Designing a nanobody against a LysR-type helix-turn-helix protein

The target is an HTH LysR-type domain-containing protein from Motiliproteus sp. MSK22-1, and the sequence used may be just one domain of it. The binder is a 119-residue nanobody. All structures, and all verdicts on whether a change helps or harms binding, come from computation rather than measurement.

Target sequence: MGGSVMHDRRLIRLARQNLNLLVIFDALMTYRHLSQTAKVLCISQPAVSHALKKLREHYSDELFIKRAGGMHPTPFAESIADSINMLCRSLIFPYLSRRTLIL

Starting nanobody: QVQLVESGGGLVQAGGSLRLSCAASGSISNILTMGWYRQAPGKQRELVATIYSDGGTLYADSVKGRFTISRDNAKNTVYLQMNSLKPEDTAVYYCRHTLRRGGRREIYWGQGTQVTVSS

Backbone model:
Amino acid sequence: MGGSVMHDRRLIRLARQNLNLLVIFDALMTYRHLSQTAKVLCISQPAVSHALKKLREHYSDELFIKRAGGMHPTPFAESIADSINMLCRSLIFPYLSRRTLIL
Amino acid sequence: QVQLVESGGGLVQAGGSLRLSCAASGSISNILTMGWYRQAPGKQRELVATIYSDGGTLYADSVKGRFTISRDNAKNTVYLQMNSLKPEDTAVYYCRHTLRRGGRREIYWGQGTQVTVSS
């Protein structure tokens, strides 16, 4: 399936460019609120909003749509969520597990 | 640990219907999504439908209007009603759940149930 190959290459490129964006995406998939995501990650809500804007530009997709009860993932966001989750677990924990970042 | 068991697959003629069920057991708390994915031979696994904890749903374009996802939270069971089935729907259908545990999203898969749609 051609879509999966394009997703893999796009994810690898994003990971090499900005790991913080992927961590924020992964947290948004879990908490589905800008404010709660900011709280969990110990960053400002404007920082989360800014990261989401960059992610939207990179993927040319809204990724999350505001609804009652919080942010709702788009079909595209759901299609990449597991791969991003795996990358975050593989890339963040081995390098940062000692002291600095526990997500 | 969470275990997911699918049932309801089988062989059906084009235009027919099937209802899939997926029962979850084990340490179930803080469910984020319940859903269905499918994988046809030689293809990658793809989203079919997801239902969120708030009741919102998401469907692949190829199944909109024909498939309906629903759930019974008391039984920790998710259902997929598949109507107007086409040969293109032939695949192994996998139940998928995601849960929030310790601030993390955990992903669980069932073993799959075969759906075959004959023309």
């Amino acid at each position: 399936m051609g879509g999966s190959v394009m997703h893999d290459r796009r994810l690898i490129r994003l990971a090499r460019q900005n790991l913080n964006l992927l961590v924020i995406f992964d947290a948004l998939m879990t908490y589905r609120h800008l404010s709660q995501t900011a709280k969990v990650l110990c960053i400002s809500q404007p920082a989360v909003s800014h990261a989401l804007k960059k992610l939207r530009e990179h993927y040319s997709d809204e990724l999350f749509i505001k609804r009652a009860g919080g942010m709702h993932p788009t079909p595209f966001a759901e299609s990449i969520a597991d791969s991003i989750n795996m990358l975050c677990r593989s890339l963040i924990f081995p390098y940062l597990s000692r002291r600095t970042l526990i997500l | 640990q969470v275990q997911l068991v699918e049932s309801g697959g089988g062989l059906v003629q084009a235009g027919g219907s099937l209802r899939l069920s997926c029962a979850a057991s084990g340490s179930i708390s803080n469910i984020l999504t319940m859903g269905w994915y499918r994988q046809a031979p030689g293809k990658q696994r793809e989203l079919v439908a997801t239902i969120y904890s708030d009741g919102g749903t998401l469907y692949a374009d190829s199944v909109k209007g024909r498939f309906t996802i629903s759930r019974d939270n008391a039984k920790n069971t998710v259902y997929l009603q598949m109507n107007s089935l086409k040969p293109e729907d032939t695949a192994v259908y996998y139940c998928r759940h995601t849960l929030r545990r310790g601030g993390r999203r955990e992903i669980y898969w069932g073993q799959g149930t075969q759906v075959t749609v004959s023309s």

The target's site includes helical residues (Asp26, Met29, Thr30, Tyr31, Pro75, Glu78, Ala81, Asp82, Asn85), strand residues (His72, Pro73) and loop residues (Arg32, Arg67, Gly69). Numbering runs sequentially along each chain, without an antibody scheme.

Each trial makes substitutions in the nanobody and is compared with the template, the best design so far. The starting nanobody is the first template, and substitutions carry forward only where a new template is declared.

Trial 1. What do Y52F and R100S do together? Tyr52 in CDR2 rests against the target's Arg32, His72 and Pro73 and hydrogen-bonds to Glu78. Arg100 in CDR3 lies against the target's Thr30 and Tyr31.

Result: The pair is predicted to be damaging, and no reliable binding arrangement emerges. Phenylalanine lacks the hydroxyl and serine lacks arginine's reach, so either loss could matter.

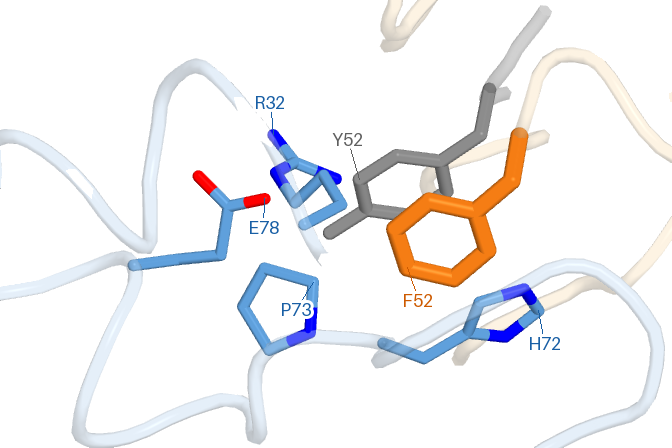
Y52F beside target Arg32, His72, Pro73 and Glu78, with the old side chain gray, the new one orange and target residues blue. Throughout, dashed lines are the polar contacts of just the one model drawn; the description keeps to bonds found in a majority of the models.

Trial 2. How does the design respond to L32D and R105Y? Leu32 in CDR1 contacts the target's Thr30. Arg105 in CDR3 forms salt bridges with the target's Asp26 and Asp82, lies along Met29, Thr30 and Asn85, and hydrogen-bonds to the Ala81 backbone.

Result: These substitutions are predicted to be severely damaging, leaving the complex uncertain. Tyrosine cannot replace a positive charge between acidic residues, and aspartate is probably a poor stand-in for a nonpolar contact.

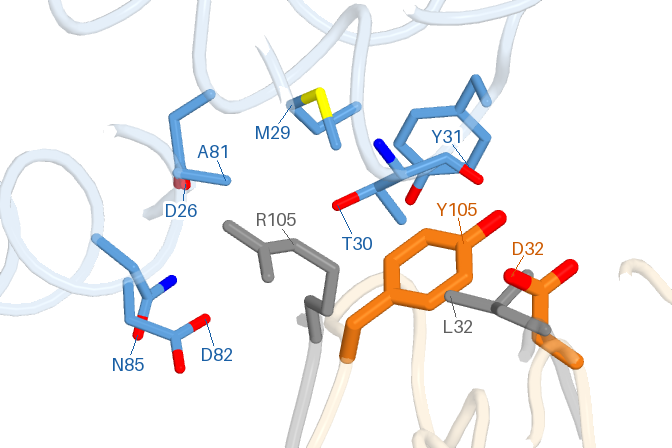
R105Y and L32D overlaid on the template's pose, with target Asp26, Met29, Thr30, Tyr31, Ala81, Asp82 and Asn85.

Trial 3. What follows from R100P and R105E? Arg100 covers the target's Thr30 and Tyr31, while Arg105 pairs with its Asp26 and Asp82.

Result: The prediction is strongly damaging, with no dependable placement of the nanobody. Glutamate would likely repel the aspartates, and proline may constrain CDR3.

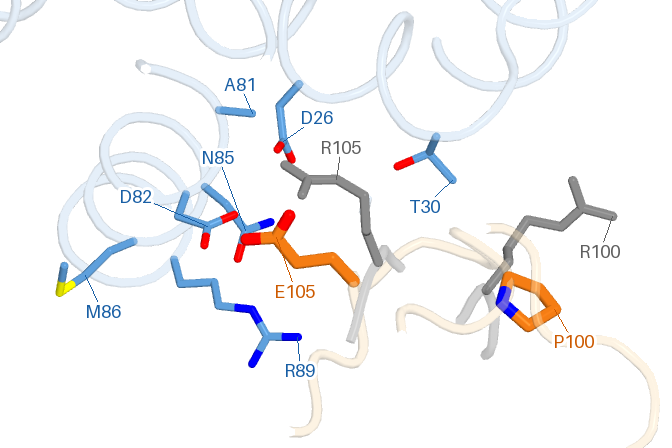
R105E and R100P overlaid on the template's pose, with target Asp26, Thr30, Ala81, Asp82, Asn85, Met86 and Arg89.

Trial 4. What about R100Y and R105I? These replace the same arginines, one beside the target's Tyr31 and the other between its aspartates.

Result: This combination is also predicted to be highly damaging, and the docking is unresolved. Both new side chains offer packing surface, but that apparently cannot make up for arginine's charge and flexible reach.

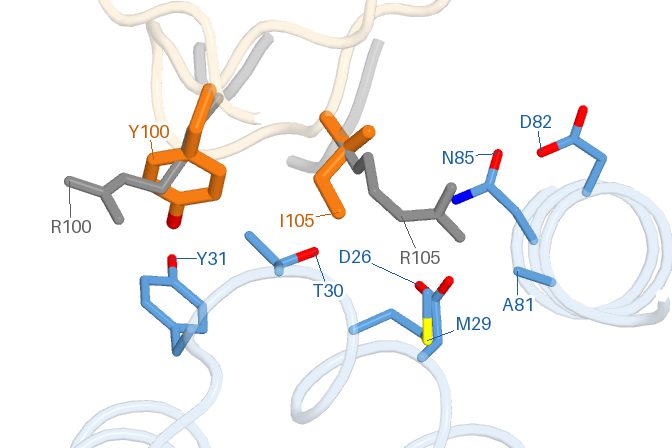
R105I and R100Y overlaid on the template's pose, with target Asp26, Met29, Thr30, Tyr31, Ala81, Asp82 and Asn85.

Trial 5. How do D54N and I107D fare? Asp54 in CDR2 forms a salt bridge with the target's Arg32, and Ile107 in CDR3 sits against the target's Asp82.

Result: They are predicted to be very damaging, with no trustworthy model of the complex. Asparagine gives up a charge pair, while the new aspartate may repel Asp82.

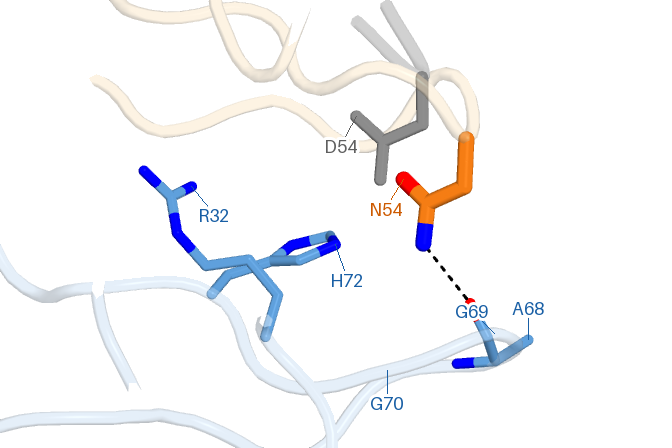
D54N with target Arg32, Ala68, Gly69, Gly70 and His72.

Trial 6. What is the effect of D54Y with R100Q? Asp54 pairs with the target's Arg32, and Arg100 leans on its Thr30 and Tyr31.

Result: The change is predicted to be severely damaging, and the nanobody finds no clear position. Tyrosine puts neutral bulk in place of a small acid, and glutamine may be too short to replace arginine.

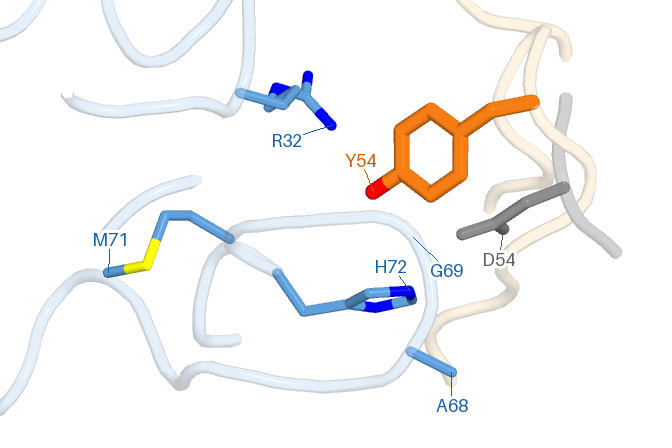
D54Y with target Arg32, Ala68, Gly69, Met71 and His72.

Trial 7. What happens with D54S and R104K? Asp54 is the charge partner of the target's Arg32. Arg104 in CDR3 lies near another positive residue, the target's Arg89.

Result: The pair is predicted to be damaging, again without a reliable complex. Lysine keeps the like charge near Arg89, so the lost salt bridge is the likelier cause, though the substitutions are not tested separately.

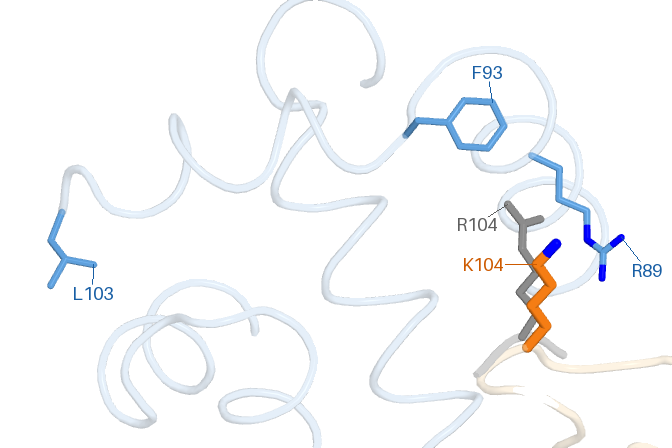
R104K with target Arg89, Phe93 and Leu103.

Trial 8. How do Y52L and D54L affect the interface? Tyr52 contacts the target's Arg32, His72, Pro73 and Glu78, and Asp54 pairs with Arg32.

Result: A strongly damaging effect is predicted, and the binding arrangement is unclear. The leucines remove a flat ring and a charge, probably leaving CDR2 ill matched to this partly polar surface.

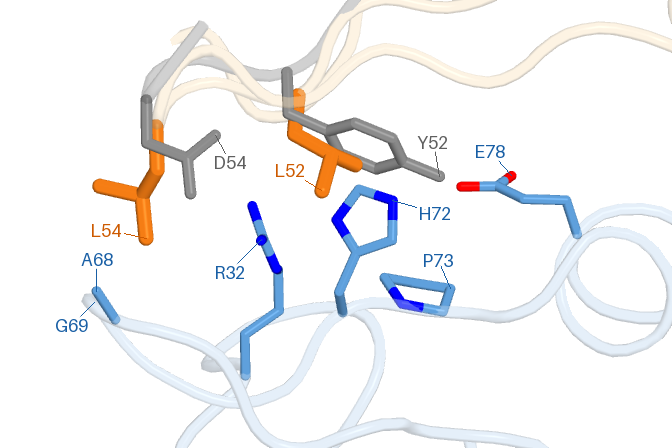
Y52L and D54L overlaid on the template's pose, with target Arg32, Ala68, Gly69, His72, Pro73 and Glu78.

Trial 9. What comes of T33N with Y52F? Thr33 in CDR1 has no consistent contact with the target. Tyr52 lies against the target's Arg32, His72 and Pro73 and hydrogen-bonds to Glu78.

Result: The pair is predicted to be highly advantageous, and this design becomes the template. Asn33 hydrogen-bonds to the target's Arg32 and Glu78, while Phe52 keeps a ring against His72 and Pro73. An amide can both accept and donate hydrogen bonds, so Asn33 plausibly takes over the lost hydroxyl's role. Y52F also appears in trial 1, which shows that its outcome depends on the accompanying substitution.

The surroundings shift too. The binder's Leu32 moves from Thr30 to Arg32, framework Leu47 meets Pro75, and Asp54 hydrogen-bonds to the Gly69 backbone. The binder's Leu58 loses contact with Glu78, and its Gly103 loses a backbone hydrogen bond to Tyr31.

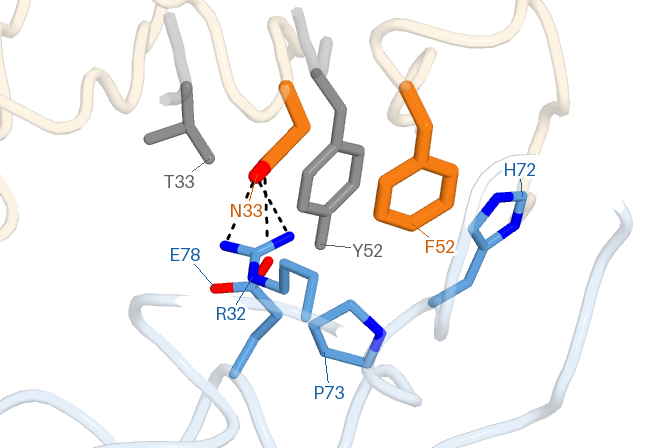
Y52F and T33N with target Arg32, His72, Pro73 and Glu78.

Trial 10. What do G103L and I107K do? Gly103 in CDR3 only grazes the target's Thr30, Tyr31 and Leu103, and Ile107 now just brushes the target's Asp82.

Result: They are predicted to be very damaging. Lys107 packs against Asp82 and forms a salt bridge with it, but the new leucine makes only faint contacts, and the binder's Arg100 loses a hydrogen bond to the Thr30 backbone. Replacing flexible glycine may distort the loop. A new salt bridge does not guarantee a better design.

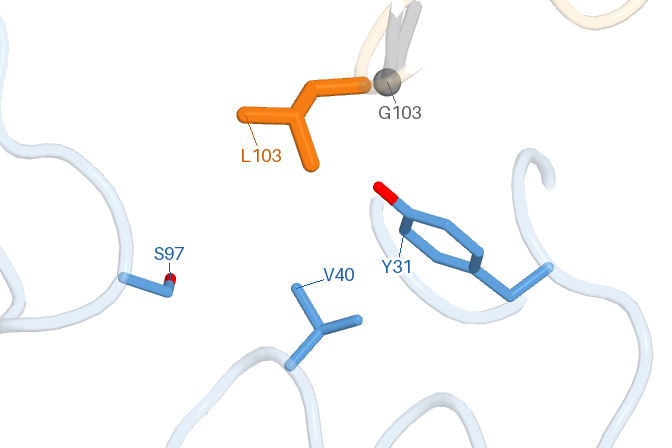
G103L with target Tyr31, Val40 and Ser97.

Trial 11. How does the template respond to L58A and I107S? Leu58 in CDR2 rests on the target's Thr74 and Pro75, while Ile107 has marginal contact with its Asp82.

Result: The pair is predicted to be advantageous and is kept in the new template. Ala58 still contacts Pro75, and Ser107 makes no lasting contact. The binder's Leu47 now reaches Glu78, and Gly103 regains its backbone hydrogen bond to Tyr31. Smaller side chains may let the surfaces settle together, but neither substitution can be credited alone.

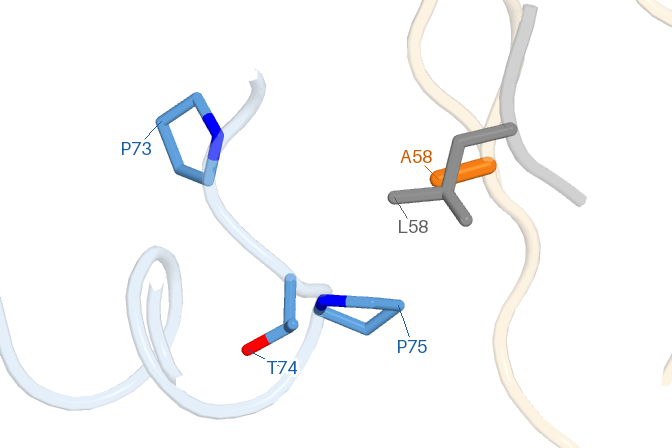
L58A with target Pro73, Thr74 and Pro75.

Trial 12. What follows from L32Y and F52Q? The binder's Leu32 lies against the target's Arg32, and Phe52 against its His72 and Pro73.

Result: These are predicted to be severely damaging, with no convincing docked structure. Glutamine lacks the aromatic face, and tyrosine may crowd the space beside Arg32.

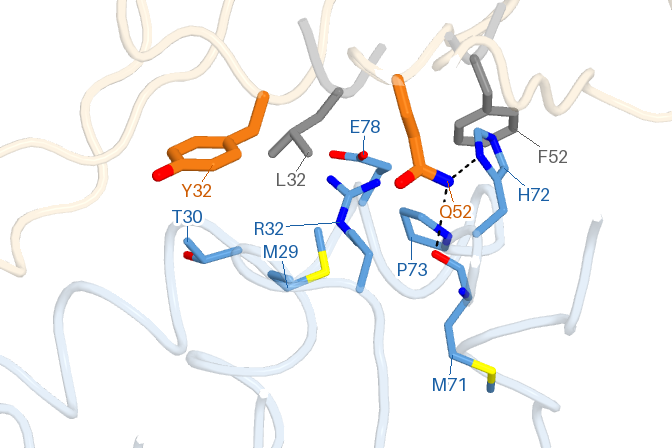
F52Q and L32Y with target Met29, Thr30, Arg32, Met71, His72, Pro73 and Glu78.

Trial 13. What about L32T and R100P? Leu32 contacts the target's Arg32. Arg100 covers the target's Thr30 and Tyr31 and hydrogen-bonds to the Thr30 backbone.

Result: The prediction is strongly damaging, and the nanobody's placement is uncertain. Both replacements are shorter and probably withdraw contacts from this stretch of the target.

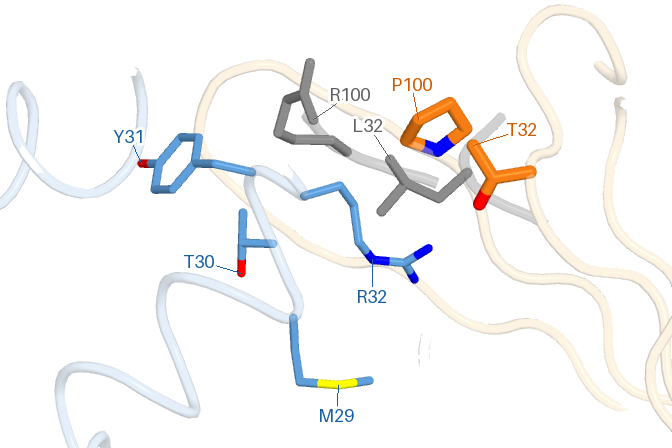
R100P and L32T with target Met29, Thr30, Tyr31 and Arg32.

Trial 14. What happens when Y59I accompanies R100P? Tyr59 in CDR2 only skims the target's Pro75, while Arg100 engages its Thr30 and Tyr31.

Result: The combination is predicted to be highly damaging. Ile59 skims Pro75 much as tyrosine does, but Pro100 loses the hydrogen bond and the packing, keeping only a faint touch on Thr30. This points to R100P as the likelier cause.

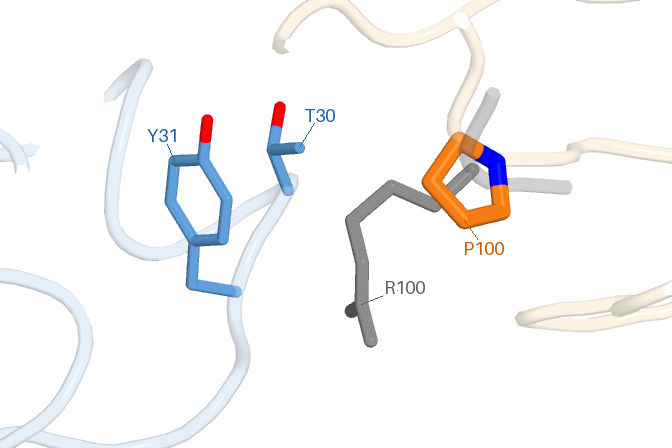
R100P with target Thr30 and Tyr31.

Trial 15. How do R100L and R105G fare? Arg100 holds the target's Thr30 and Tyr31. In this template, Arg105 forms a salt bridge with the target's Asp26, hydrogen-bonds to the Asp26 backbone and to Thr30, and lies along Met29 and Thr30.

Result: They are predicted to be very damaging, and no dependable complex forms in the model. Neither replacement can make side-chain hydrogen bonds, so CDR3 probably loses much of its hold on the helix.

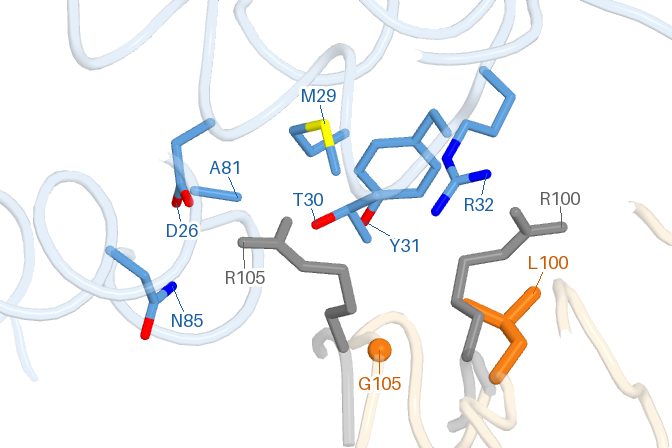
R105G and R100L overlaid on the template's pose, with target Asp26, Met29, Thr30, Tyr31, Arg32, Ala81 and Asn85.

Trial 16. What is the effect of L32Q and N33E? Leu32 rests on the target's Arg32, and Asn33 hydrogen-bonds to both Arg32 and Glu78.

Result: The pair is predicted to be damaging. Gln32 has no stable contact, and Glu33 forms a salt bridge with Arg32 but sits near the like-charged Glu78. The binder's Thr50 gains contact with Glu78, while Arg100 leaves Tyr31 for the positive Arg32 and Gly103 loses its bond to Tyr31. A neutral amide seems better suited to a spot between opposite charges.

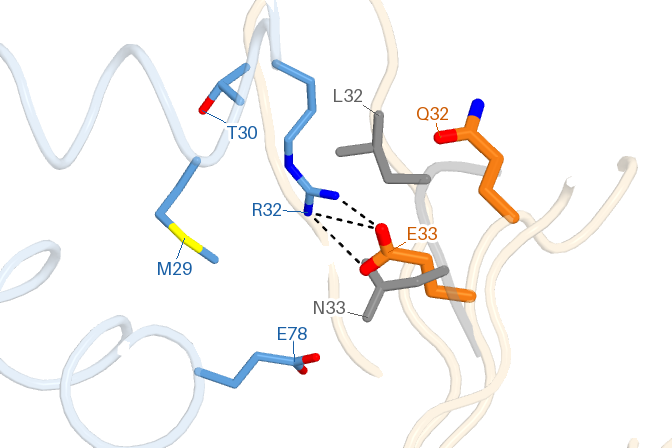
N33E and L32Q with target Met29, Thr30, Arg32 and Glu78.

Trial 17. What do F52N and R96G do? Phe52 sits against the target's His72 and Pro73, and Arg96 in CDR3 forms a salt bridge with the target's Asp82.

Result: The substitutions are predicted to be severely damaging, leaving no well-defined arrangement. Losing the ring, the charge pair or both could explain this.

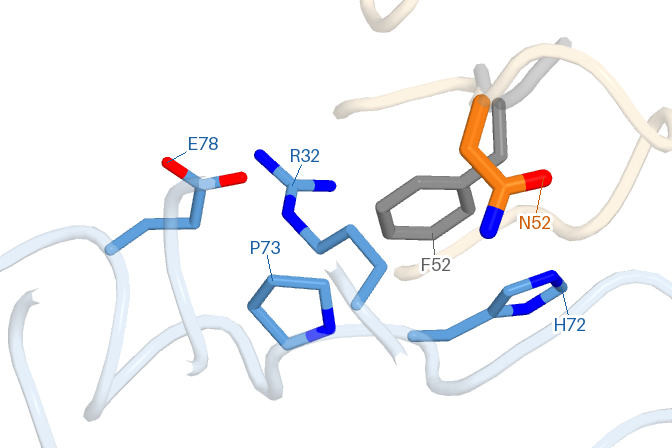
F52N overlaid on the template's pose, with target Arg32, His72, Pro73 and Glu78.

The best design is the template from trial 11, carrying T33N, Y52F, L58A and I107S. It is predicted to be far better than the starting nanobody, and its interface is modelled with confidence.

Final nanobody: QVQLVESGGGLVQAGGSLRLSCAASGSISNILNMGWYRQAPGKQRELVATIFSDGGTAYADSVKGRFTISRDNAKNTVYLQMNSLKPEDTAVYYCRHTLRRGGRRESYWGQGTQVTVSS

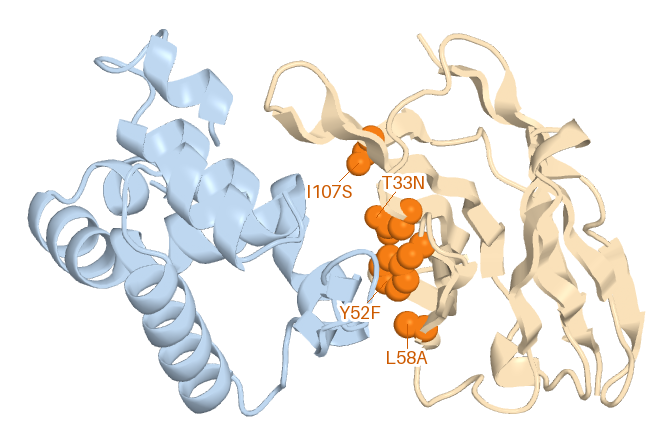
The whole final complex, with the target pale blue, the binder pale orange and the side chains that differ from the start as orange spheres.

What does this target want from a binder? Since substitutions come in pairs, preferences at single positions are inferences. In CDR3, the predictions favor arginines at 96 for the target's Asp82, at 100 for Thr30 and Tyr31, and at 105 for Asp26, Met29 and Thr30. They also favor glycine at 103, whose backbone bonds to Tyr31, and a small neutral residue at 107.

In CDR1, they favor leucine at 32 against the target's Arg32 and a neutral amide at 33 linking Arg32 and Glu78. In CDR2, they favor an aromatic ring at 52 against His72 and Pro73, and aspartate at 54, which hydrogen-bonds to His72 in the final model. A small residue at 58 and the framework's Leu47 cover Pro75.

The predictions argue against removing the arginines at 96, 100 and 105, replacing the ring at 52 or the acid at 54, adding bulk at 103, and placing negative charge near the target's Asp26, Glu78 or Asp82.